# Binder design against a single-stranded DNA-binding protein

The target is a single-stranded DNA-binding protein from a viral metagenome.

Target sequence: MKYNDMKKAAEKKDAMSDLTPTFYQFEKKGDGFVGRLKHVVSVQSSLSEGSYNQYLFDTDDGLIKCAFGAATDKEVEAVFKVGNVYSVEFLGKLKISNKRTVNKFSIMEIDEAAIAGEEQNKDVPF

Starting minibinder: NEEDEEIYMPPLLVPLPITKEERKLGIKKRLLVESAEEGYPKFTKKEIIKIMEAVIEIIKEELKKQ

The two are predicted to dock like this:
């Protein structure tokens, strides 16, 4: 086994890792995306003892990932389901004290079957 | 000092109303999610009140769309 061959394989894995999804930045009110939730990954925080979830979405503009923070993950994970389509919209920051803010998001679950059934619903009065 | 005491408040997941038009467009669920930028879900009484007031304002705005 050549040492250079092992190094090339490691660098190729790093290059594949560098092609990972863009981390989405929610900067201003209205920022957001629509996509299919493909994967949820628990990542160890380098700044604290805990872990937090990263949510990978497949969107028309490419692969995107985002995070909501470890404190929120248990509740968000309960409503997110891999394979479903979601719209995530940033509603802005709320300053709740001198040092602290809360981020607000609107999350919509979109039912692909209901979109296809919209044409059927036109033919059905319900 | 009671005003500065932090109280555990779990992350908010608040169901929002869905219009008939949104339902026809395939929207199945709509949730307001609030999270702190850093830290864990403990807030002072004053902070909690401000958080809840903002939730009420969002709900009022959404109800106008009905």
């Amino acid at each position: 086994m050549k040492y250079n061959d092992m190094k090339k394989a490691a660098e190729k894995k790093d290059a594949m890792s560098d092609l990972t999804p863009t981390f989405y930045q929610f900067e201003k009110k209205g920022d957001g995306f629509v996509g299919r939730l493909k994967h949820v990954v628990s990542v160890q925080s380098s700044l604290s003892e805990g872990s937090y979830n990263q949510y990978l979405f497949d969107t028309d503009d490419g692969l995107i990932k985002c995070a909501f923070g470890a404190a929120t993950d248990k509740e968000v994970e309960a409503v997110f389901k891999v394979g479903n389509v979601y719209s995530v919209e940033f509603l802005g920051k709320l300053k709740i004290s001198n040092k602290r803010t809360v981020n607000k998001f609107s999350i919509m679950e979109i039912d692909e079957a209901a979109i296809a059934g919209e044409e059927q619903n036109k033919d059905v009065p319900f | 000092n009671e005003e500065d005491e932090e109280i555990y408040m779990p992350p908010l997941l608040v169901p929002l109303p869905i219009t008939k038009e949104e339902r026809k467009l395939g929207i199945k669920k709509r949730l307001l999610v609030e999270s702190a930028e850093e830290g864990y879900p403990k807030f002072t009484k004053k902070e909690i009140i401000k958080i809840m007031e903002a939730v009420i304002e969002i709900i009022k705005e959404e109800l106008k769309k009905q």

All structures and binding effects described here are computed, not measured.

Mutant 1. The predicted outcome of K29M with E37G is a large loss against the template (the best design so far, here the starting binder). In the template, K29 on the binder's second strand pairs its backbone with target E109, and loop residue E37 forms a salt bridge with target K93. Both swaps remove a charge, and the mutant cannot be placed reliably on the target.

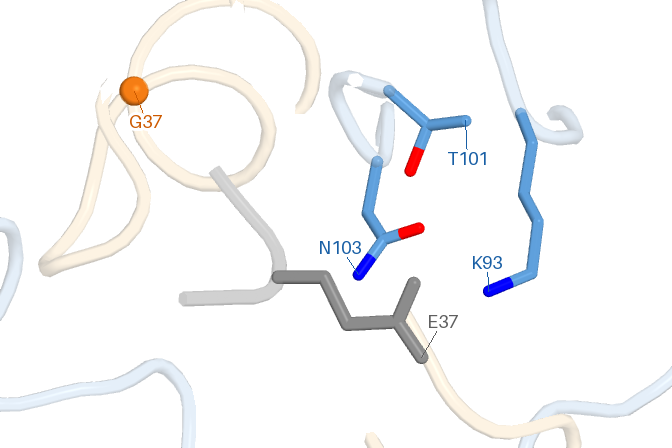
E37G overlaid on the template's pose near target K93, T101 and N103, with the old side chain gray, the new residue orange and the target blue. In every panel, a dashed line is a polar contact in that particular model; only those that persist from model to model count as bonds in the text.

Mutant 2. There is reason to expect that E6R with E37Q makes binding much weaker. Both loop glutamates form salt bridges in the template, E6 with target R100 and E37 with target K93. One charge is now reversed and the other neutralized, plausibly a poor match for these basic partners, and no dependable pose emerges.

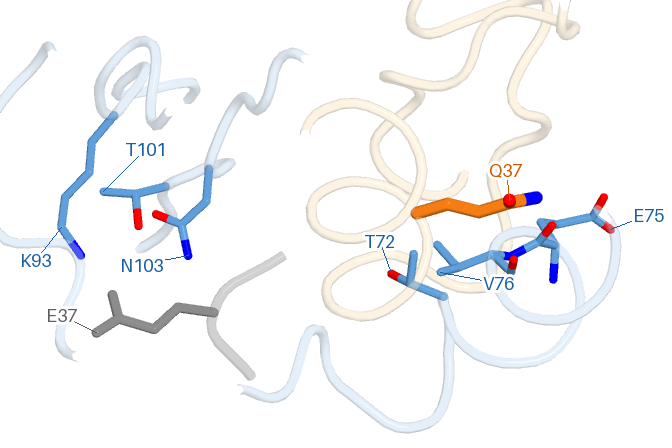
E37Q overlaid on the template's pose, with target K93, T101 and N103.

Mutant 3. Consider E6V with E37D, which is predicted to leave binding about the same. V6 keeps no stable contact, and the shorter D37 only grazes target T101, so both salt bridges are gone. Binder E34 gains one with target K104, and binder Y40 meets target A71. Neither original bridge seems essential, though these gains may compensate. The template stays.

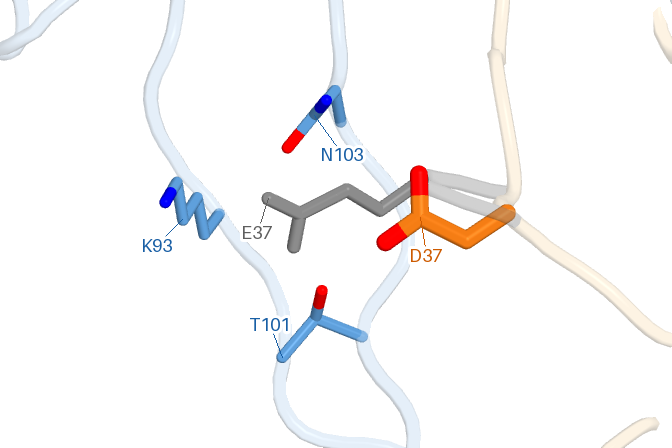
E37D with target K93, T101 and N103.

Mutant 4. The modelled outcome of K28I with L31V is a large loss. On the template's second strand, K28 forms a salt bridge with target E109 and touches target D111, while L31 rests against target V79. Both also pair with the target's backbone. The swaps remove a charge and shorten a hydrophobic side chain, and the complex becomes uncertain.

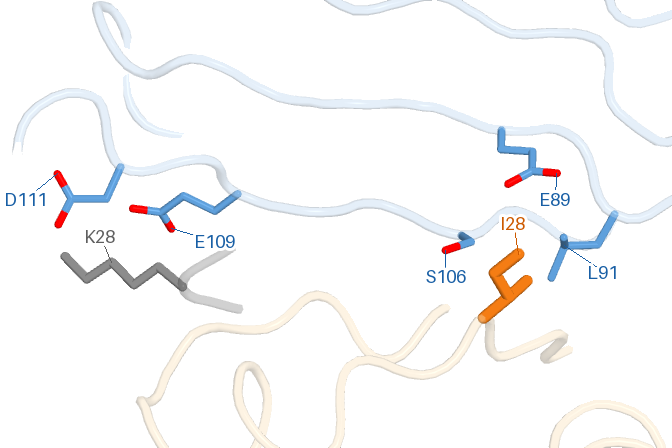
K28I overlaid on the template's pose, with target E109 and D111.

Mutant 5. There is reason to expect that L13K with K29M weakens binding sharply. L13, on the binder's first strand, lies against E75 of a target helix. Lysine might seem to suit that glutamate, but no credible pose results. Both mutants carrying K29M fare badly, although neither isolates it.

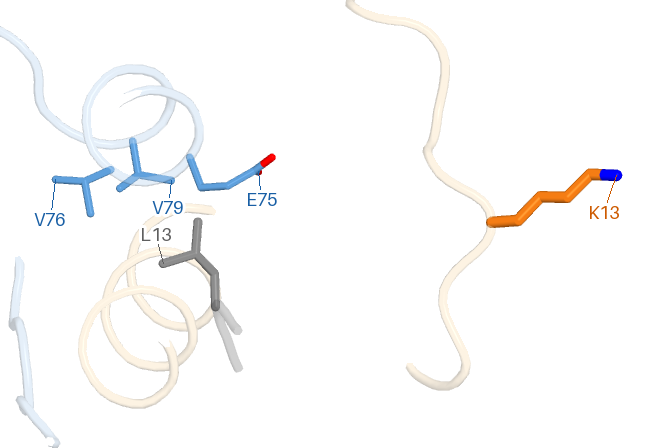
L13K overlaid on the template's pose, with target E75, V76 and V79.

Mutant 6. Consider L32M with E47G, which is predicted to worsen binding. Strand residue M32 fits more closely against target L91 and K104 than leucine does. In the binder's second helix, however, E47 contacts target I96, hydrogen-bonds to S97 and forms a salt bridge with R100. Glycine keeps only a faint touch on I96 and tends to destabilize helices, making it the likelier culprit.

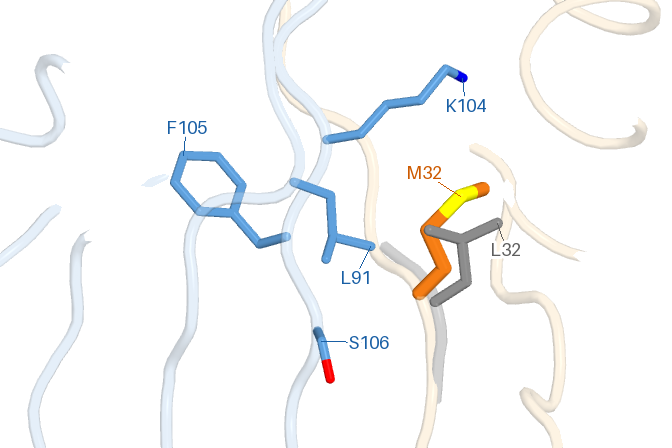
L32M with target L91, K104 and F105.

Mutant 7. The computed outcome of L25K with L31A is a loss. Position 25, in the binder's first helix, only skims target I115 with either side chain. A31 keeps the backbone hydrogen bond to target I107 but no longer reaches V79. Binder L13 picks up V79, apparently without making good the loss.

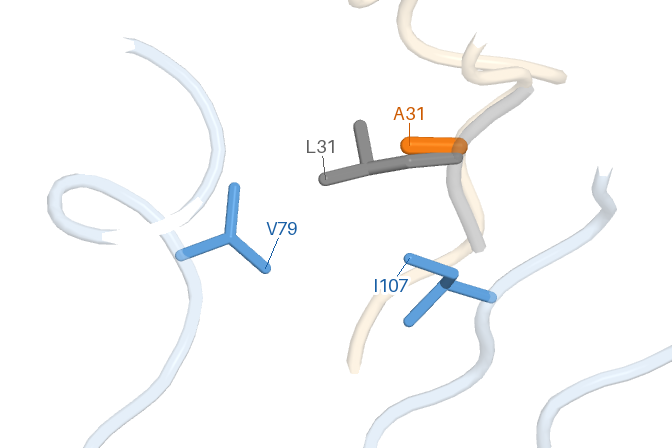
L31A with target V79 and I107.

Mutant 8. There is reason to expect that E37A with K42R makes binding far weaker. Alanine cannot form the salt bridge to target K93. Loop residue K42 bonds to target R100 through its backbone, which arginine could also do. The mutant has no trustworthy pose, and the contacts do not explain so large a drop.

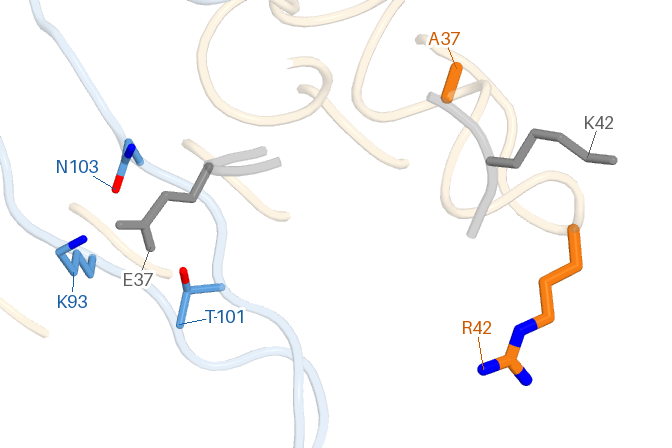
E37A and K42R overlaid on the template's pose, with target K93, T101 and N103.

Mutant 9. Consider E47K with K50E, which is predicted to worsen binding greatly. The swaps exchange charges within the binder's second helix, where both residues lie against target I96. No reliable complex is found, perhaps because a lysine now replaces the acidic partner of target R100.

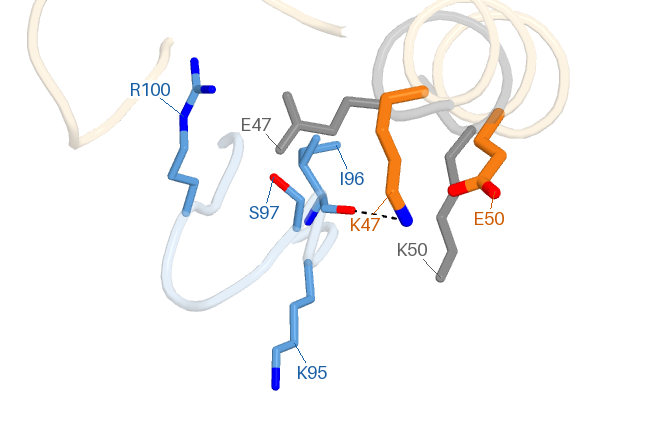
E47K and K50E with target K95, I96, S97 and R100.

Mutant 10. The predicted outcome of R30G with E47Y is a large loss. Strand residue R30 hydrogen-bonds to target S106 and leans on M108. Glycine can do neither and favors strands poorly, while tyrosine cannot replace the salt bridge from E47 to target R100. The binder's position is left unresolved.

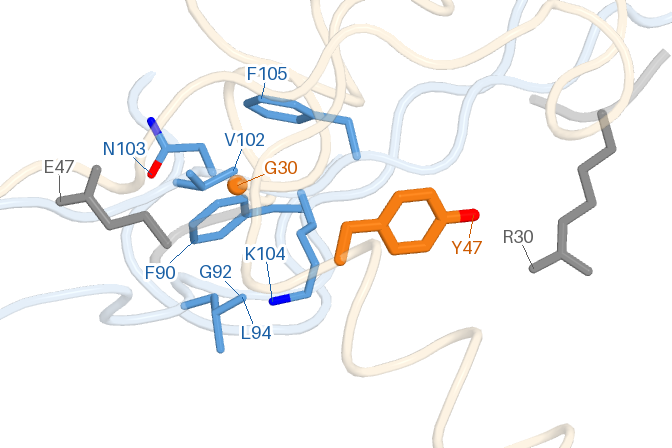
E47Y and R30G overlaid on the template's pose, with target L94, V102 and K104.

Mutant 11. There is reason to expect that G39N with K50R makes binding much weaker. Loop residue G39 just brushes target A71, and K50 rests on target I96. These modest contacts do not explain why the mutant lacks a convincing pose, though the loop may need glycine's flexibility.

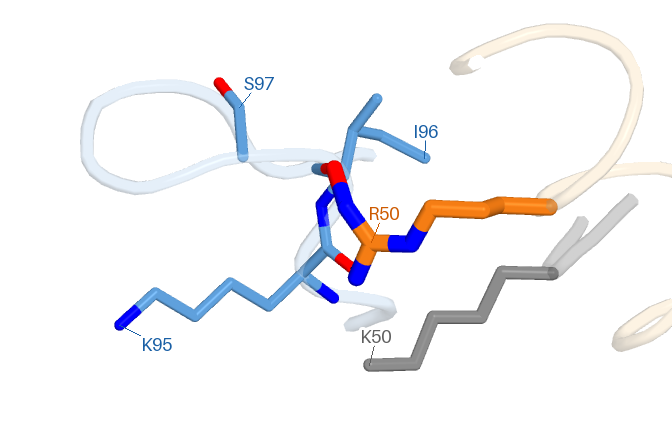
K50R with target K95, I96 and S97.

Mutant 12. Consider L31F with E47Y, which is predicted to worsen binding. F31 retains leucine's contacts with target V79 and I107. Y47 lies against target I96 and S97 and hydrogen-bonds to the I96 backbone, but the salt bridge to R100 is gone. Binder K50 also leaves I96. Aromatic bulk seems an inadequate substitute for the acid at 47.

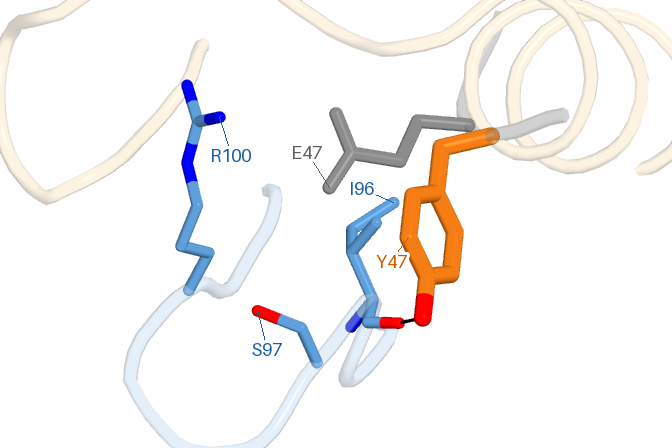
E47Y with target I96, S97 and R100.

Mutant 13. The modelled outcome of E34N with E47F is a large loss. Asparagine shortens the strand residue that lies against target K104. Phenylalanine offers neither the hydrogen bond to target S97 nor the charge for R100, and the mutant finds no well-defined pose.

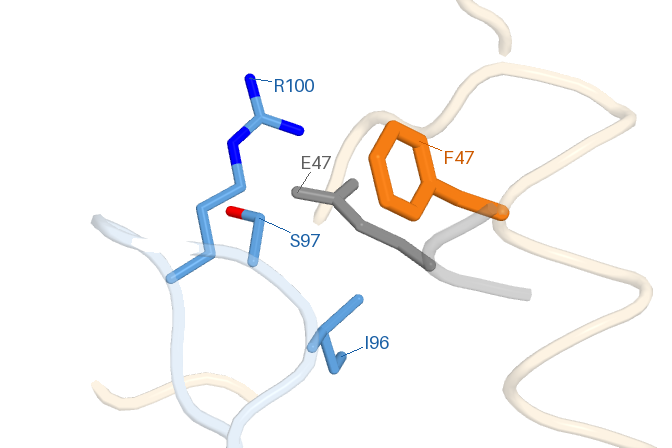
E47F with target I96, S97 and R100.

Mutant 14. There is reason to expect that E34Q with I51Q makes binding stronger. Q34 stays against target K104, and Q51, in the second helix, keeps isoleucine's contacts with target I96 and V102. Binder R30 loses its hydrogen bond to target S106, and binder I58 eases away from K104. The contacts do not explain the gain. Both swaps enter the template.

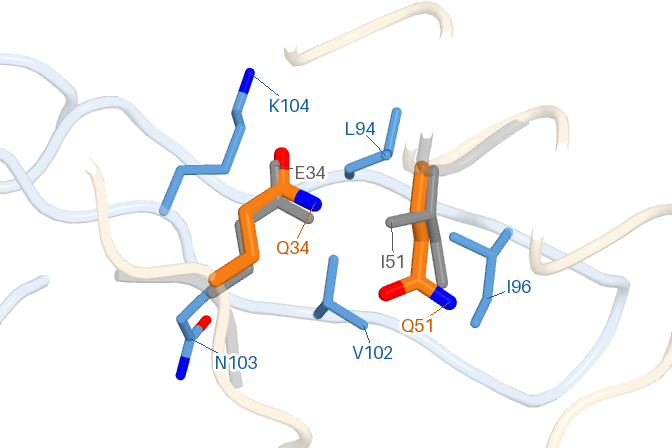
E34Q and I51Q with target I96, V102 and K104.

Mutant 15. Consider F43E with E47W, which is predicted to worsen binding severely. Loop residue F43 covers target I96 and R100, beside the polar contacts of binder E47. The swaps put a charge by hydrophobic I96 and a bulky ring in place of R100's acidic partner. Either could account for the absence of a reliable pose.

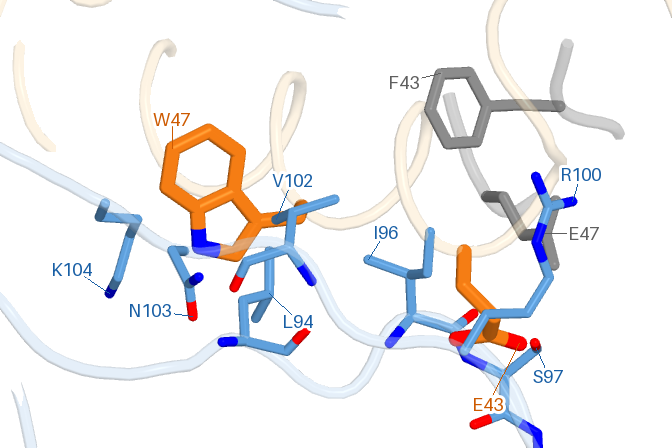
E47W and F43E overlaid on the template's pose, with target I96, S97 and R100.

Mutant 16. The predicted outcome of R30Y with I58E is a large improvement, and the pose shifts. Whereas R30 lies on target M108, Y30 sits against V79 and pairs with the I107 backbone. Binder L31 holds that role in the starting design, so the strand appears to slip by one residue. In the second helix, E58 turns a marginal contact with target K104 into a salt bridge. Binder P10, P11 and L13 gain contacts on the target's helix, while binder K28 loses its salt bridge to E109 and K29 its backbone bond there. Neither swap can be credited alone, and both join the template.

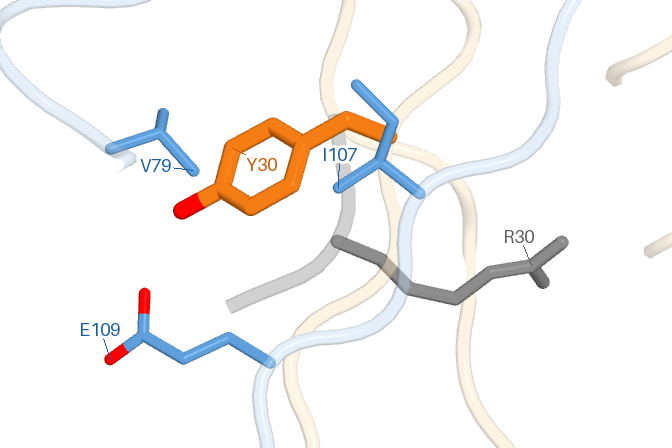
R30Y with target V79, I107 and E109, the previous binder overlaid on the new pose.

Mutant 17. There is reason to expect that K28A with Y30L makes binding far weaker. K28 now pairs with target E109 through its backbone, which alanine could preserve, though it favors strands less. Leucine may fill the space by target V79 less well than tyrosine. With no dependable pose, the cause stays uncertain.

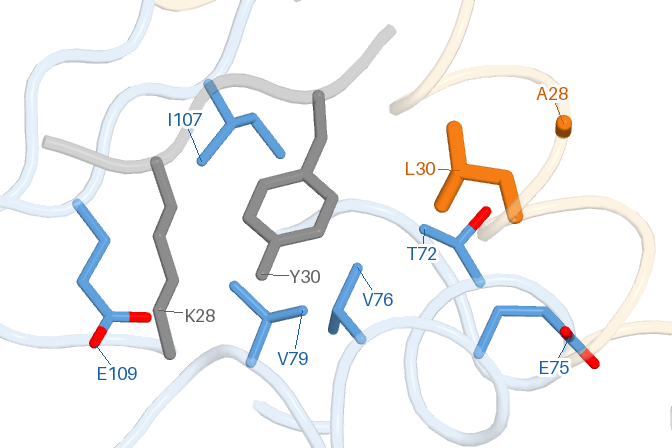
Y30L and K28A overlaid on the template's pose, with target V79, I107 and E109.

The best design is mutant 16, carrying R30Y, E34Q, I51Q and I58E. Its modelled interface is confident, and it is predicted to bind far better than the starting design.

Final sequence: NEEDEEIYMPPLLVPLPITKEERKLGIKKYLLVQSAEEGYPKFTKKEIIKQMEAVIEEIKEELKKQ

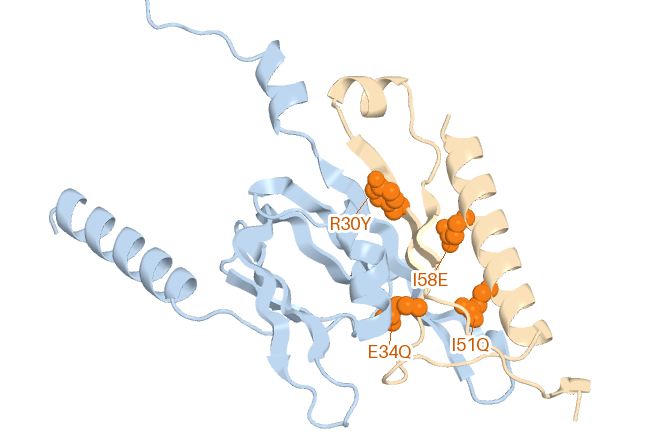
The final complex, with the target pale blue, the binder pale orange and the changed side chains as orange spheres.

The predictions favor a binder strand that pairs with the target's backbone, using positions 26, 28, 30, 32 and 34 against target D111, E109, I107, F105 and N103. In the final pose, this strand presents an aromatic Y30 to target V79, a hydrophobic L32 to F105 and I107, and a polar Q34 that hydrogen-bonds to T72, N103 and the F68 backbone. Binder P10, P11, L13 and Y40 cover the adjacent target helix with largely nonpolar side chains.

On the binder's second helix, the predictions favor glutamate at 47 for target S97 and R100, glutamate at 58 for K104, and glutamine at 51 against V102, with F43 and K50 resting on I96. They argue against glycine, lysine or aromatics at 47, against replacing K28, K29 or K50, and against an uncharged residue at 37. Every swap comes paired with another, so these single-position preferences remain inferences.